Mutations in a minibinder against a UspA domain-containing protein

The target is a UspA domain-containing protein from Leuconostoc fallax.

Target sequence: MINTIVIPTDGSDTALRAIKYGIGLAKKFDAKIIIVSVIQYPIVTAHTGGPILYEPISDGFDKAANENVSEAIDLIKAEGVAYDALIEKGDPRFVLTTQVVDQFHPDLIVMGKTGTNALTRLLIGSTARYVAENAETNVLLVK

Starting minibinder sequence: ENYELIDFEYDEEFDDDQLFEFYDWLKEQGYIPLSYDEDEDGNYYILVKKENGKLVVFRIKVIR

A model of the two together, with the target as the first chain:
Amino acid sequence: MINTIVIPTDGSDTALRAIKYGIGLAKKFDAKIIIVSVIQYPIVTAHTGGPILYEPISDGFDKAANENVSEAIDLIKAEGVAYDALIEKGDPRFVLTTQVVDQFHPDLIVMGKTGTNALTRLLIGSTARYVAENAETNVLLVK
Amino acid sequence: ENYELIDFEYDEEFDDDQLFEFYDWLKEQGYIPLSYDEDEDGNYYILVKKENGKLVVFRIKVIR
């Protein structure tokens, strides 16, 4: 019934709760977890004239994504769950509803209700809402 | 990188519903969204790539 579960992570506490919840589901269904980290391109909004685009700034952003994925994998591996991982650059709303679905054909996307940049913690985050409304895959939002 | 800047003015709230409609329009044009950000003044920036590989930044100014 459920063989592949995609779980996006941005390093937030809600993403970690989603990972832990997804591990529980994967154990019950003997499913594989795909951890996905999406890195947005930097836009610098200067105070003069307009935005500045530049090449990705540093290994720091890539290091953080790798550390977040590594942390998730350590949790998954400790529970004996099959896994894979993906780090992509792009808009998470687009990546999670198109590229990830096309590549992995998941049966379920398990994600945190809010992310690291949520301005209204009482509401569903913009990424989570977009994915839930637009993905062809069932979506579980974890608080 | 070189990019084309396109300004939109919006005289009401630019909430998630408007953002999602804008994303639908972008997808219809064949644009690939790459980034989204908001500045301190409440303007929104959406970076996209066109099918020809050129970059476009949409700056959405909310006027009140």

Every structure and binding outcome here is a computed prediction, not a measurement.

The first candidate changes the binder's Phe20 to His and Glu21 to Lys, both in its helix. Following these mutations, predicted binding is essentially unaltered. The starting design has no reliably modelled position on the target, so there are no earlier contacts to compare. His20 lies against the target's Tyr130 and Asn134 and hydrogen bonds to Tyr130, while Lys21 makes no lasting contact. The starting design remains the incumbent, the design each candidate is built from and compared with.

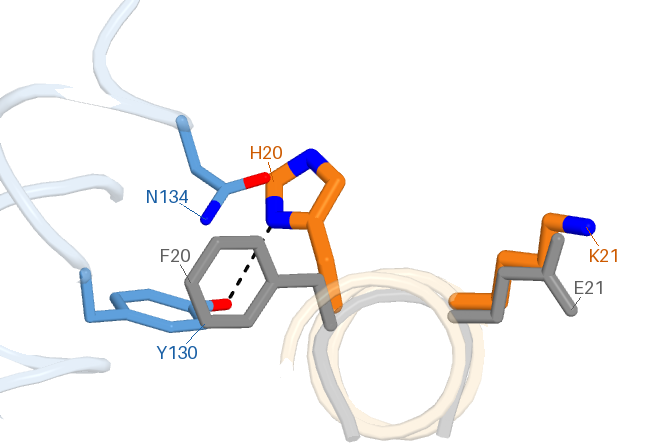
Phe20 to His and Glu21 to Lys near target Tyr130 and Asn134, with the old binder overlaid on the new pose, old side chains gray, new ones orange and target residues blue. Here and below, any dashes link polar atoms that lie close in one sampled model; the text follows the consensus of the predictions, so the two can differ.

Next come Ile32 to Met, Leu34 to Tyr and Ser35 to Tyr, all in the binder's second strand. By the model's reckoning, this variant is a weaker binder than the incumbent. Two large aromatic rings are added side by side, but neither design docks convincingly, so no contact explains the decline. The mutations are dropped.

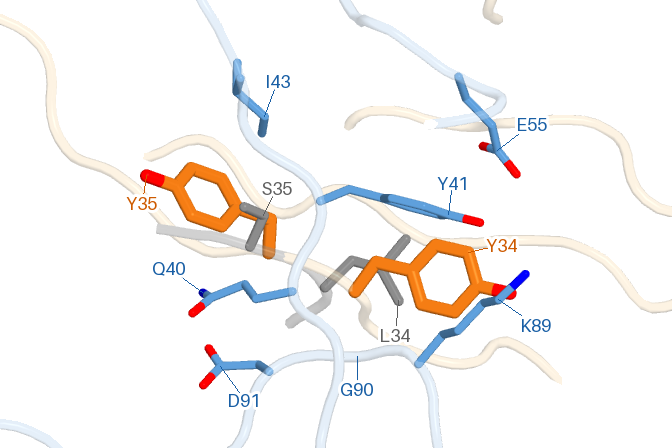
Leu34 to Tyr and Ser35 to Tyr, with target residues including Gln40, Tyr41, Ile43 and Asp91.

Upon mutation of Phe20 to Met in the helix and Pro33 to Arg in the second strand, the complex is predicted to form less readily. Both rings give way to flexible chains, one of them charged. The placement is uncertain before and after, leaving the cause unknown, and the incumbent stays.

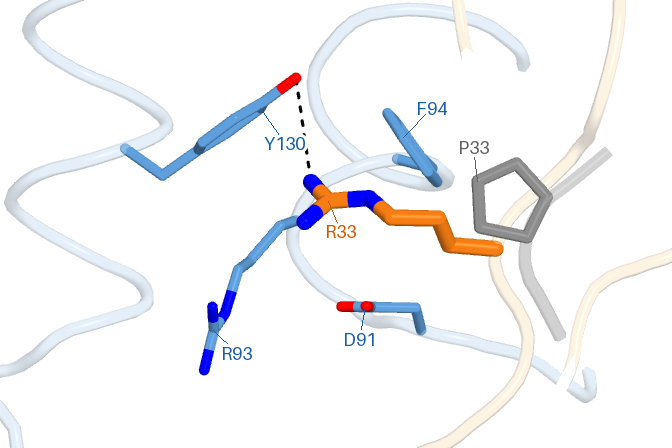
Pro33 to Arg, with target Asp91, Arg93, Phe94 and Tyr130.

The next candidate combines Glu1 to Asn at the binder's tip, Leu5 to Gln in its first strand and Phe20 to Tyr in its helix, and predicted binding worsens. The mutations remove a charge, make a hydrophobic side chain polar and add a hydroxyl to a ring. With no trustworthy arrangement to inspect, we cannot say which matters. None is kept.

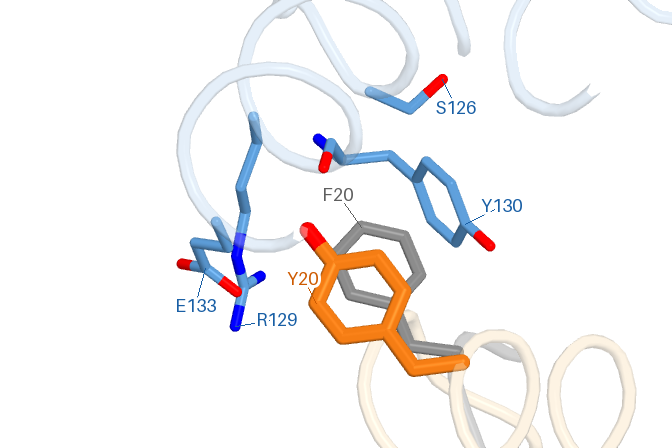
Phe20 to Tyr, with target Ser126, Arg129, Tyr130 and Glu133.

As a result of Glu38 to Gln in the second strand and Leu55 to Lys in the fourth, predicted affinity falls. Both make the acidic binder less negative, but the model still cannot place it, so there is no contact to blame. The incumbent is unchanged.

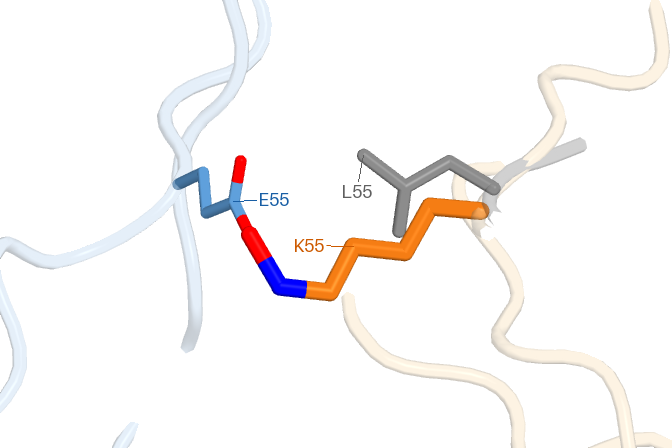
Leu55 to Lys near target Glu55, with the old binder overlaid on the new pose.

In the computational screen, Asp16 to Ala in the helix and Tyr45 to Phe in the third strand are predicted to weaken binding. Each removes a group capable of hydrogen bonding, though the docking is too uncertain to show whether either was in use. This pair is also set aside.

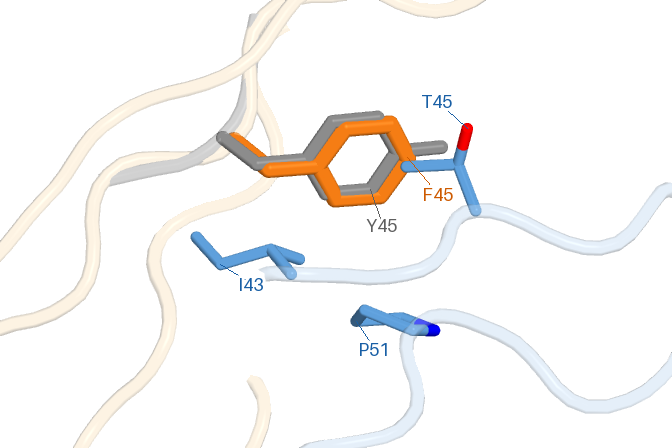
Tyr45 to Phe, with target Ile43, Thr45 and Pro51.

Following Leu26 to Ala in the helix and Ile32 to Phe in the second strand, predicted binding is greatly enhanced. The binder now takes up a well-defined position, with Phe32 resting against the target's Glu88, Phe94 and Gln99. A broad, flat ring plausibly covers this patch better than isoleucine, particularly beside another phenylalanine. Ala26 has no persistent target contact, but its smaller size could alter how the helix sits on the sheet, so the credit belongs to the pair. This candidate becomes the incumbent.

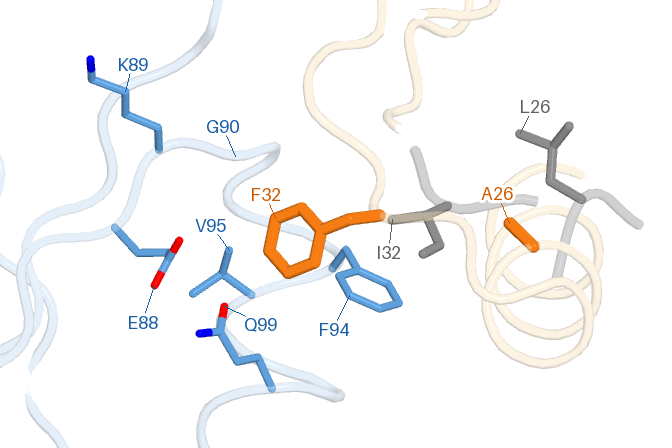
Ile32 to Phe and Leu26 to Ala, with target residues including Glu88, Phe94, Val95 and Gln99.

The model reckons that a variant with Lys27 to Arg in the helix and Leu34 to Asn in the second strand is a far weaker binder than the incumbent. Lys27 lies along the target's Phe94 and Thr98 and forms a salt bridge with Asp102. Leu34 leans on target Tyr41 and shares a backbone hydrogen bond with Asp91. After mutation, the model no longer finds a dependable fit. Arginine keeps the charge but has a broader tip, while asparagine gives up a hydrophobic surface. Either could be responsible, and both are rejected.

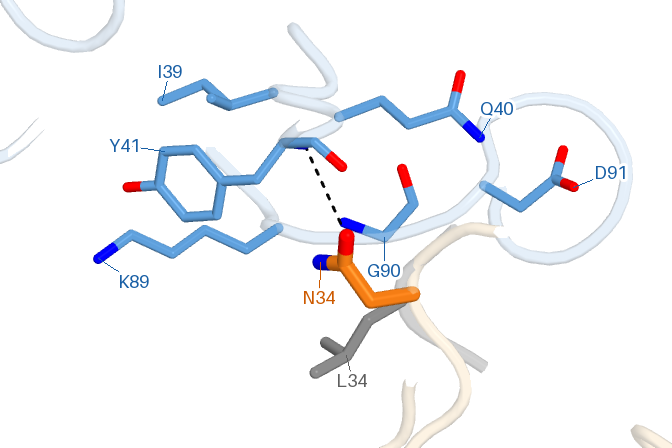
Leu34 to Asn, with target residues including Gln40, Tyr41, Gly90 and Asp91.

With Leu19 to Arg in the helix and Leu47 to Ile in the third strand, the complex is expected to form much less readily. In the incumbent, Leu19 packs against the target's Tyr130, and Leu47 against its Tyr41 and Leu53. The candidate has no settled position. Arginine brings charge to a hydrophobic contact, and isoleucine branches closer to the backbone than leucine, so either may fit poorly. Both leucines stay.

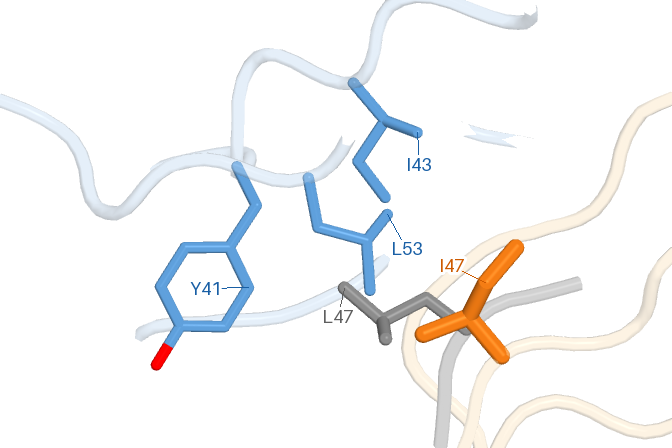
Leu47 to Ile, with target Tyr41, Ile43 and Leu53.

Now consider Ser35 to Asp and Leu47 to Gly, in neighbouring strands: predicted binding worsens sharply. Ser35 hydrogen bonds to the backbone of target Tyr41 and nestles against Tyr41 and Ile43. Aspartate would put a charge in that close space, while glycine removes the side chain that meets Tyr41 and Leu53 and may loosen the binder's sheet. The docking becomes unreliable, and neither mutation is kept.

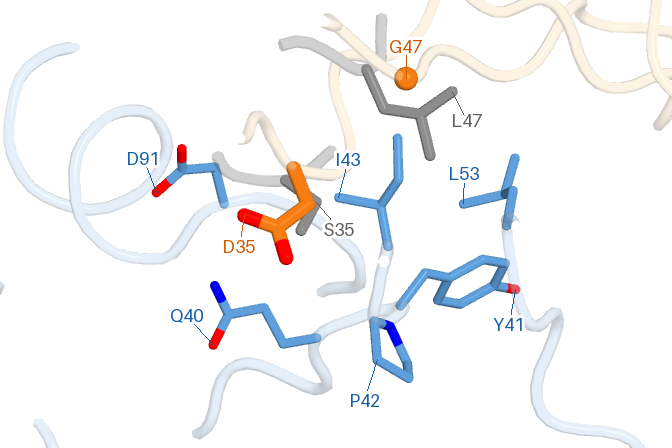
Ser35 to Asp and Leu47 to Gly, with target residues including Tyr41, Pro42, Ile43 and Leu53.

As a result of Lys27 to Ile in the helix and Ser35 to Lys in the second strand, much predicted affinity is lost. Again the binder cannot be placed with confidence. Isoleucine cannot form the salt bridge to target Asp102, and lysine is probably too long or too charged for the serine's niche beside target Tyr41 and Ile43. The effects cannot be separated, and the incumbent stands.

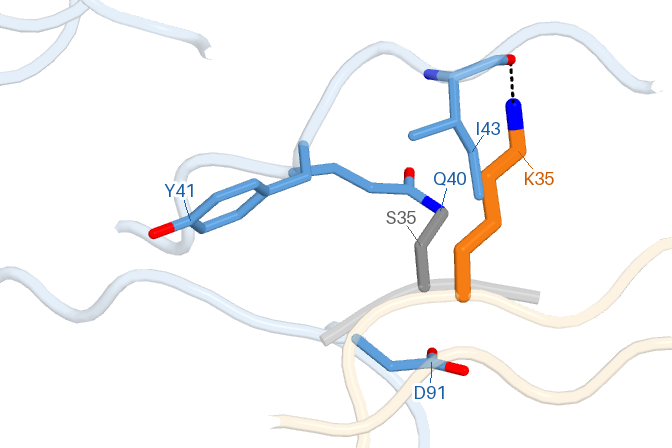
Ser35 to Lys, with target Gln40, Tyr41, Ile43 and Asp91.

The screen predicts that Phe8 to Ile in the first strand and Phe20 to His in the helix strengthen binding. Position 8 has no steady target contact with either side chain. His20 keeps the phenylalanine's packing against target Tyr130 and Asn134 and adds a hydrogen bond to Tyr130. A ring that also carries polar nitrogens seems well suited to these partly polar neighbours. However, His20 brought no clear gain alongside Lys21 in the starting design, so context may matter, and Ile8 could contribute indirectly. Both mutations enter the incumbent.

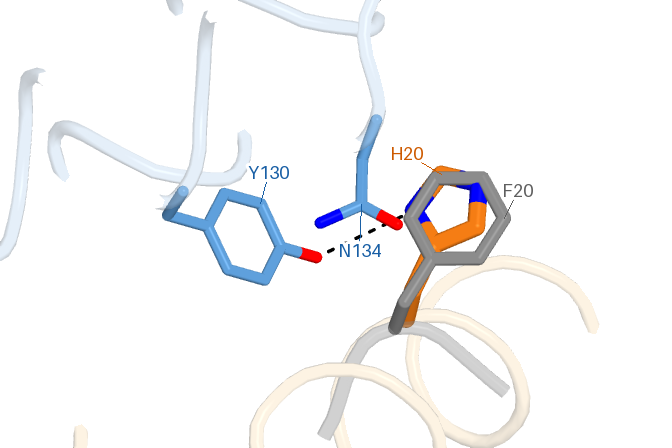
Phe20 to His, with target Tyr130 and Asn134.

Following Asp17 to Gln in the helix and Lys49 to Arg in the third strand, predicted binding is reduced. Asp17 only grazes the target's Asn134, and Gln17 loses that touch. Arg49 brushes target Tyr41, where the lysine had no regular contact, and the binder's Tyr23 gains packing against target Tyr130. These small shifts do not explain the decline. The pair is not adopted.

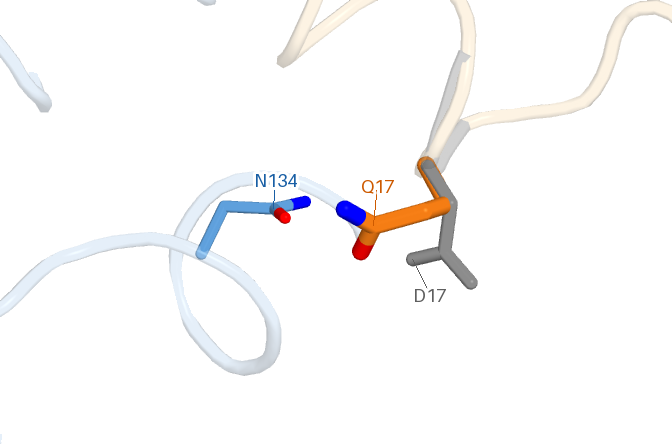
Asp17 to Gln, with target Asn134.

By the model's estimate, Ser35 to Gln with Tyr36 to Phe, both in the second strand, gives a weaker binder than the incumbent. Gln35 hydrogen bonds to the backbone of target Ile43 instead of Tyr41 and loses the serine's packing. Phe36 packs against target Arg93 and makes a backbone hydrogen bond to Asp91, residues the tyrosine only skims. Elsewhere, binder Tyr23 trades packing on target Asp91 for Arg93 and Tyr130, and binder Leu47 leaves target Tyr41. The longer glutamine may nudge the strand out of its preferred seat, though it is not tested alone. The incumbent stays.

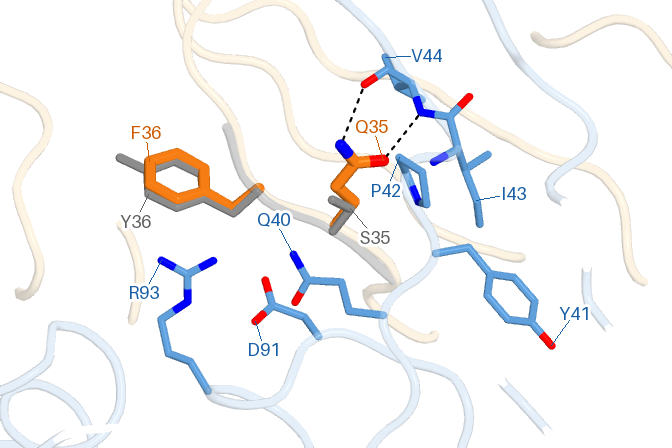
Ser35 to Gln and Tyr36 to Phe, with target residues including Tyr41, Ile43, Asp91 and Arg93.

Upon mutation of Asp37 to Asn in the second strand, Lys49 to Arg in the third and Glu51 to Pro in the following loop, the complex is predicted to form about as readily as before. Asn37, like the aspartate, makes only glancing contact with target Ile43, and positions 49 and 51 engage the target neither before nor after. The similar contacts fit the similar outcome, and the incumbent is retained.

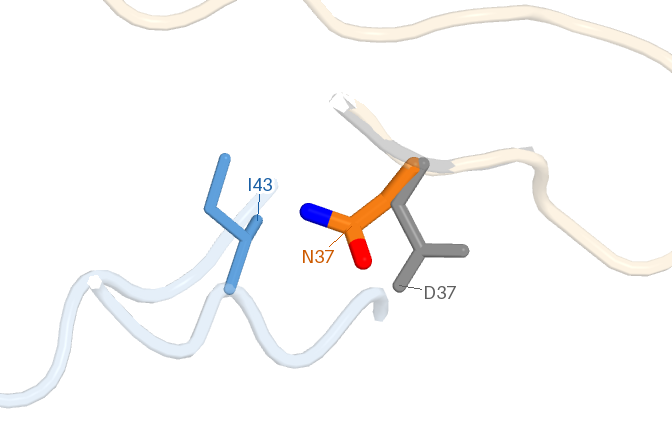
Asp37 to Asn, with target Ile43.

Another candidate joins Asp17 to Gln in the helix with Asp37 to Asn in the second strand and Glu51 to Pro in the loop, and predicted binding improves. Gln17 and Pro51 make no stable target contact, but Asn37 now hydrogen bonds to the backbone of target Val44. Its amide can donate a hydrogen bond, which a charged aspartate cannot. The binder's Glu1 and Leu5 gain packing against target Leu53 and Pro51, respectively. Binder Ser35 exchanges its contacts with target Tyr41 for packing on Gln40, and binder Asp39 leaves target Thr45.

Each of these mutations has already appeared alongside Arg49 without a gain, so the benefit may depend on combining them, on keeping Lys49, or both. All three are carried forward.

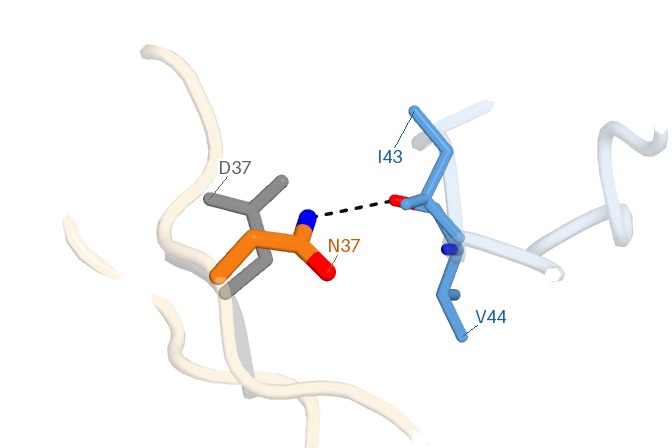
Asp37 to Asn, with target Ile43 and Val44.

As a result of Pro33 to Arg, Leu47 to Ala and Leu55 to Arg, in the second, third and fourth strands, predicted affinity drops steeply. In the incumbent, Pro33 packs against target Phe94 and shares a backbone hydrogen bond with Asp91. Leu47 covers target Pro42 and Leu53, and Leu55 lightly touches Leu53. The candidate has no credible docking. Shrinking one nonpolar side chain and charging two others probably removes useful packing, though their shares are unknown. The mutations are discarded.

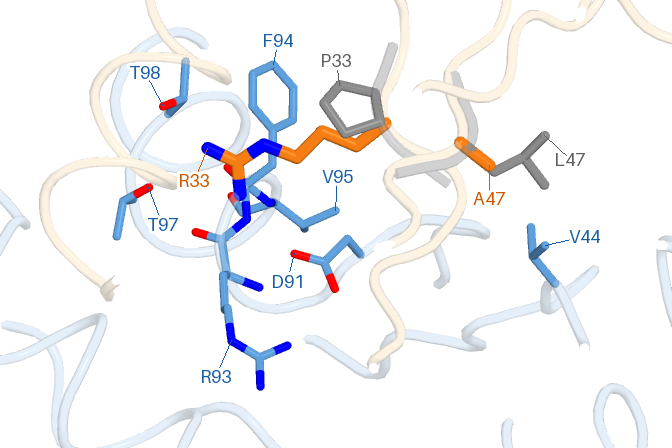
Pro33 to Arg and Leu47 to Ala, with the variant overlaid on the earlier design's pose near target residues including Val44, Asp91 and Phe94.

The best design overall is therefore the incumbent carrying Phe8 to Ile, Asp17 to Gln, Phe20 to His, Leu26 to Ala, Ile32 to Phe, Asp37 to Asn and Glu51 to Pro. It has a confidently modelled interface and is predicted to bind far better than the starting design.

Final sequence: ENYELIDIEYDEEFDDQQLHEFYDWAKEQGYFPLSYNEDEDGNYYILVKKPNGKLVVFRIKVIR

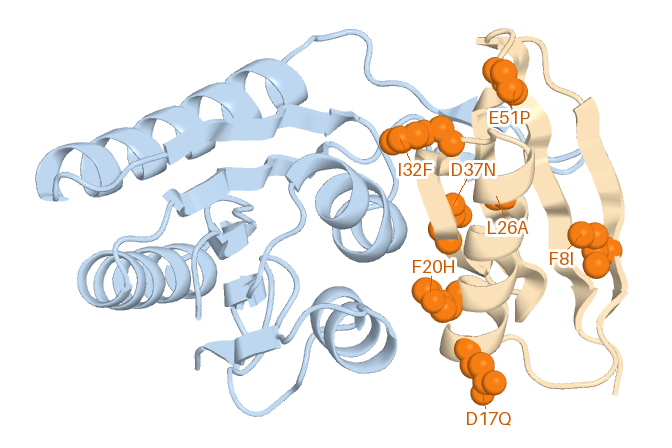
The final complex, with the target pale blue, the binder pale orange and side chains that differ from the start shown as orange spheres.

The predictions favor a binder that surrounds the target's Phe94. An aromatic ring at binder position 32 covers it along with Glu88, Val95 and Gln99, supported by binder Pro33, Tyr23 and Lys27, whose charge reaches target Asp102. The backbone of binder residues 33 and 34 pairs with target Asp91. At the target's Tyr130, the preferred partners are a hydrophobic Leu19 and a hydrogen-bonding ring, His20, with binder Asp16 forming a salt bridge to target Arg129 despite lying near Glu133.

Along the target's residues 40 to 44, the predictions favor neutral polar side chains that meet the backbone: a small serine at binder position 35 and an asparagine at 37. Binder Tyr3, Leu5, Tyr45, Leu47 and Val57 provide aromatic and aliphatic packing over the patch formed by target Pro42, Val44, Pro51 and Leu53. They disfavor large or charged residues at binder position 35, arginine at 19 or 33, and replacement of Lys27, Leu34 or Leu47, even by similar side chains in the cases of Lys27 and Leu47. Since every candidate carries several mutations, these preferences are inferences from combinations.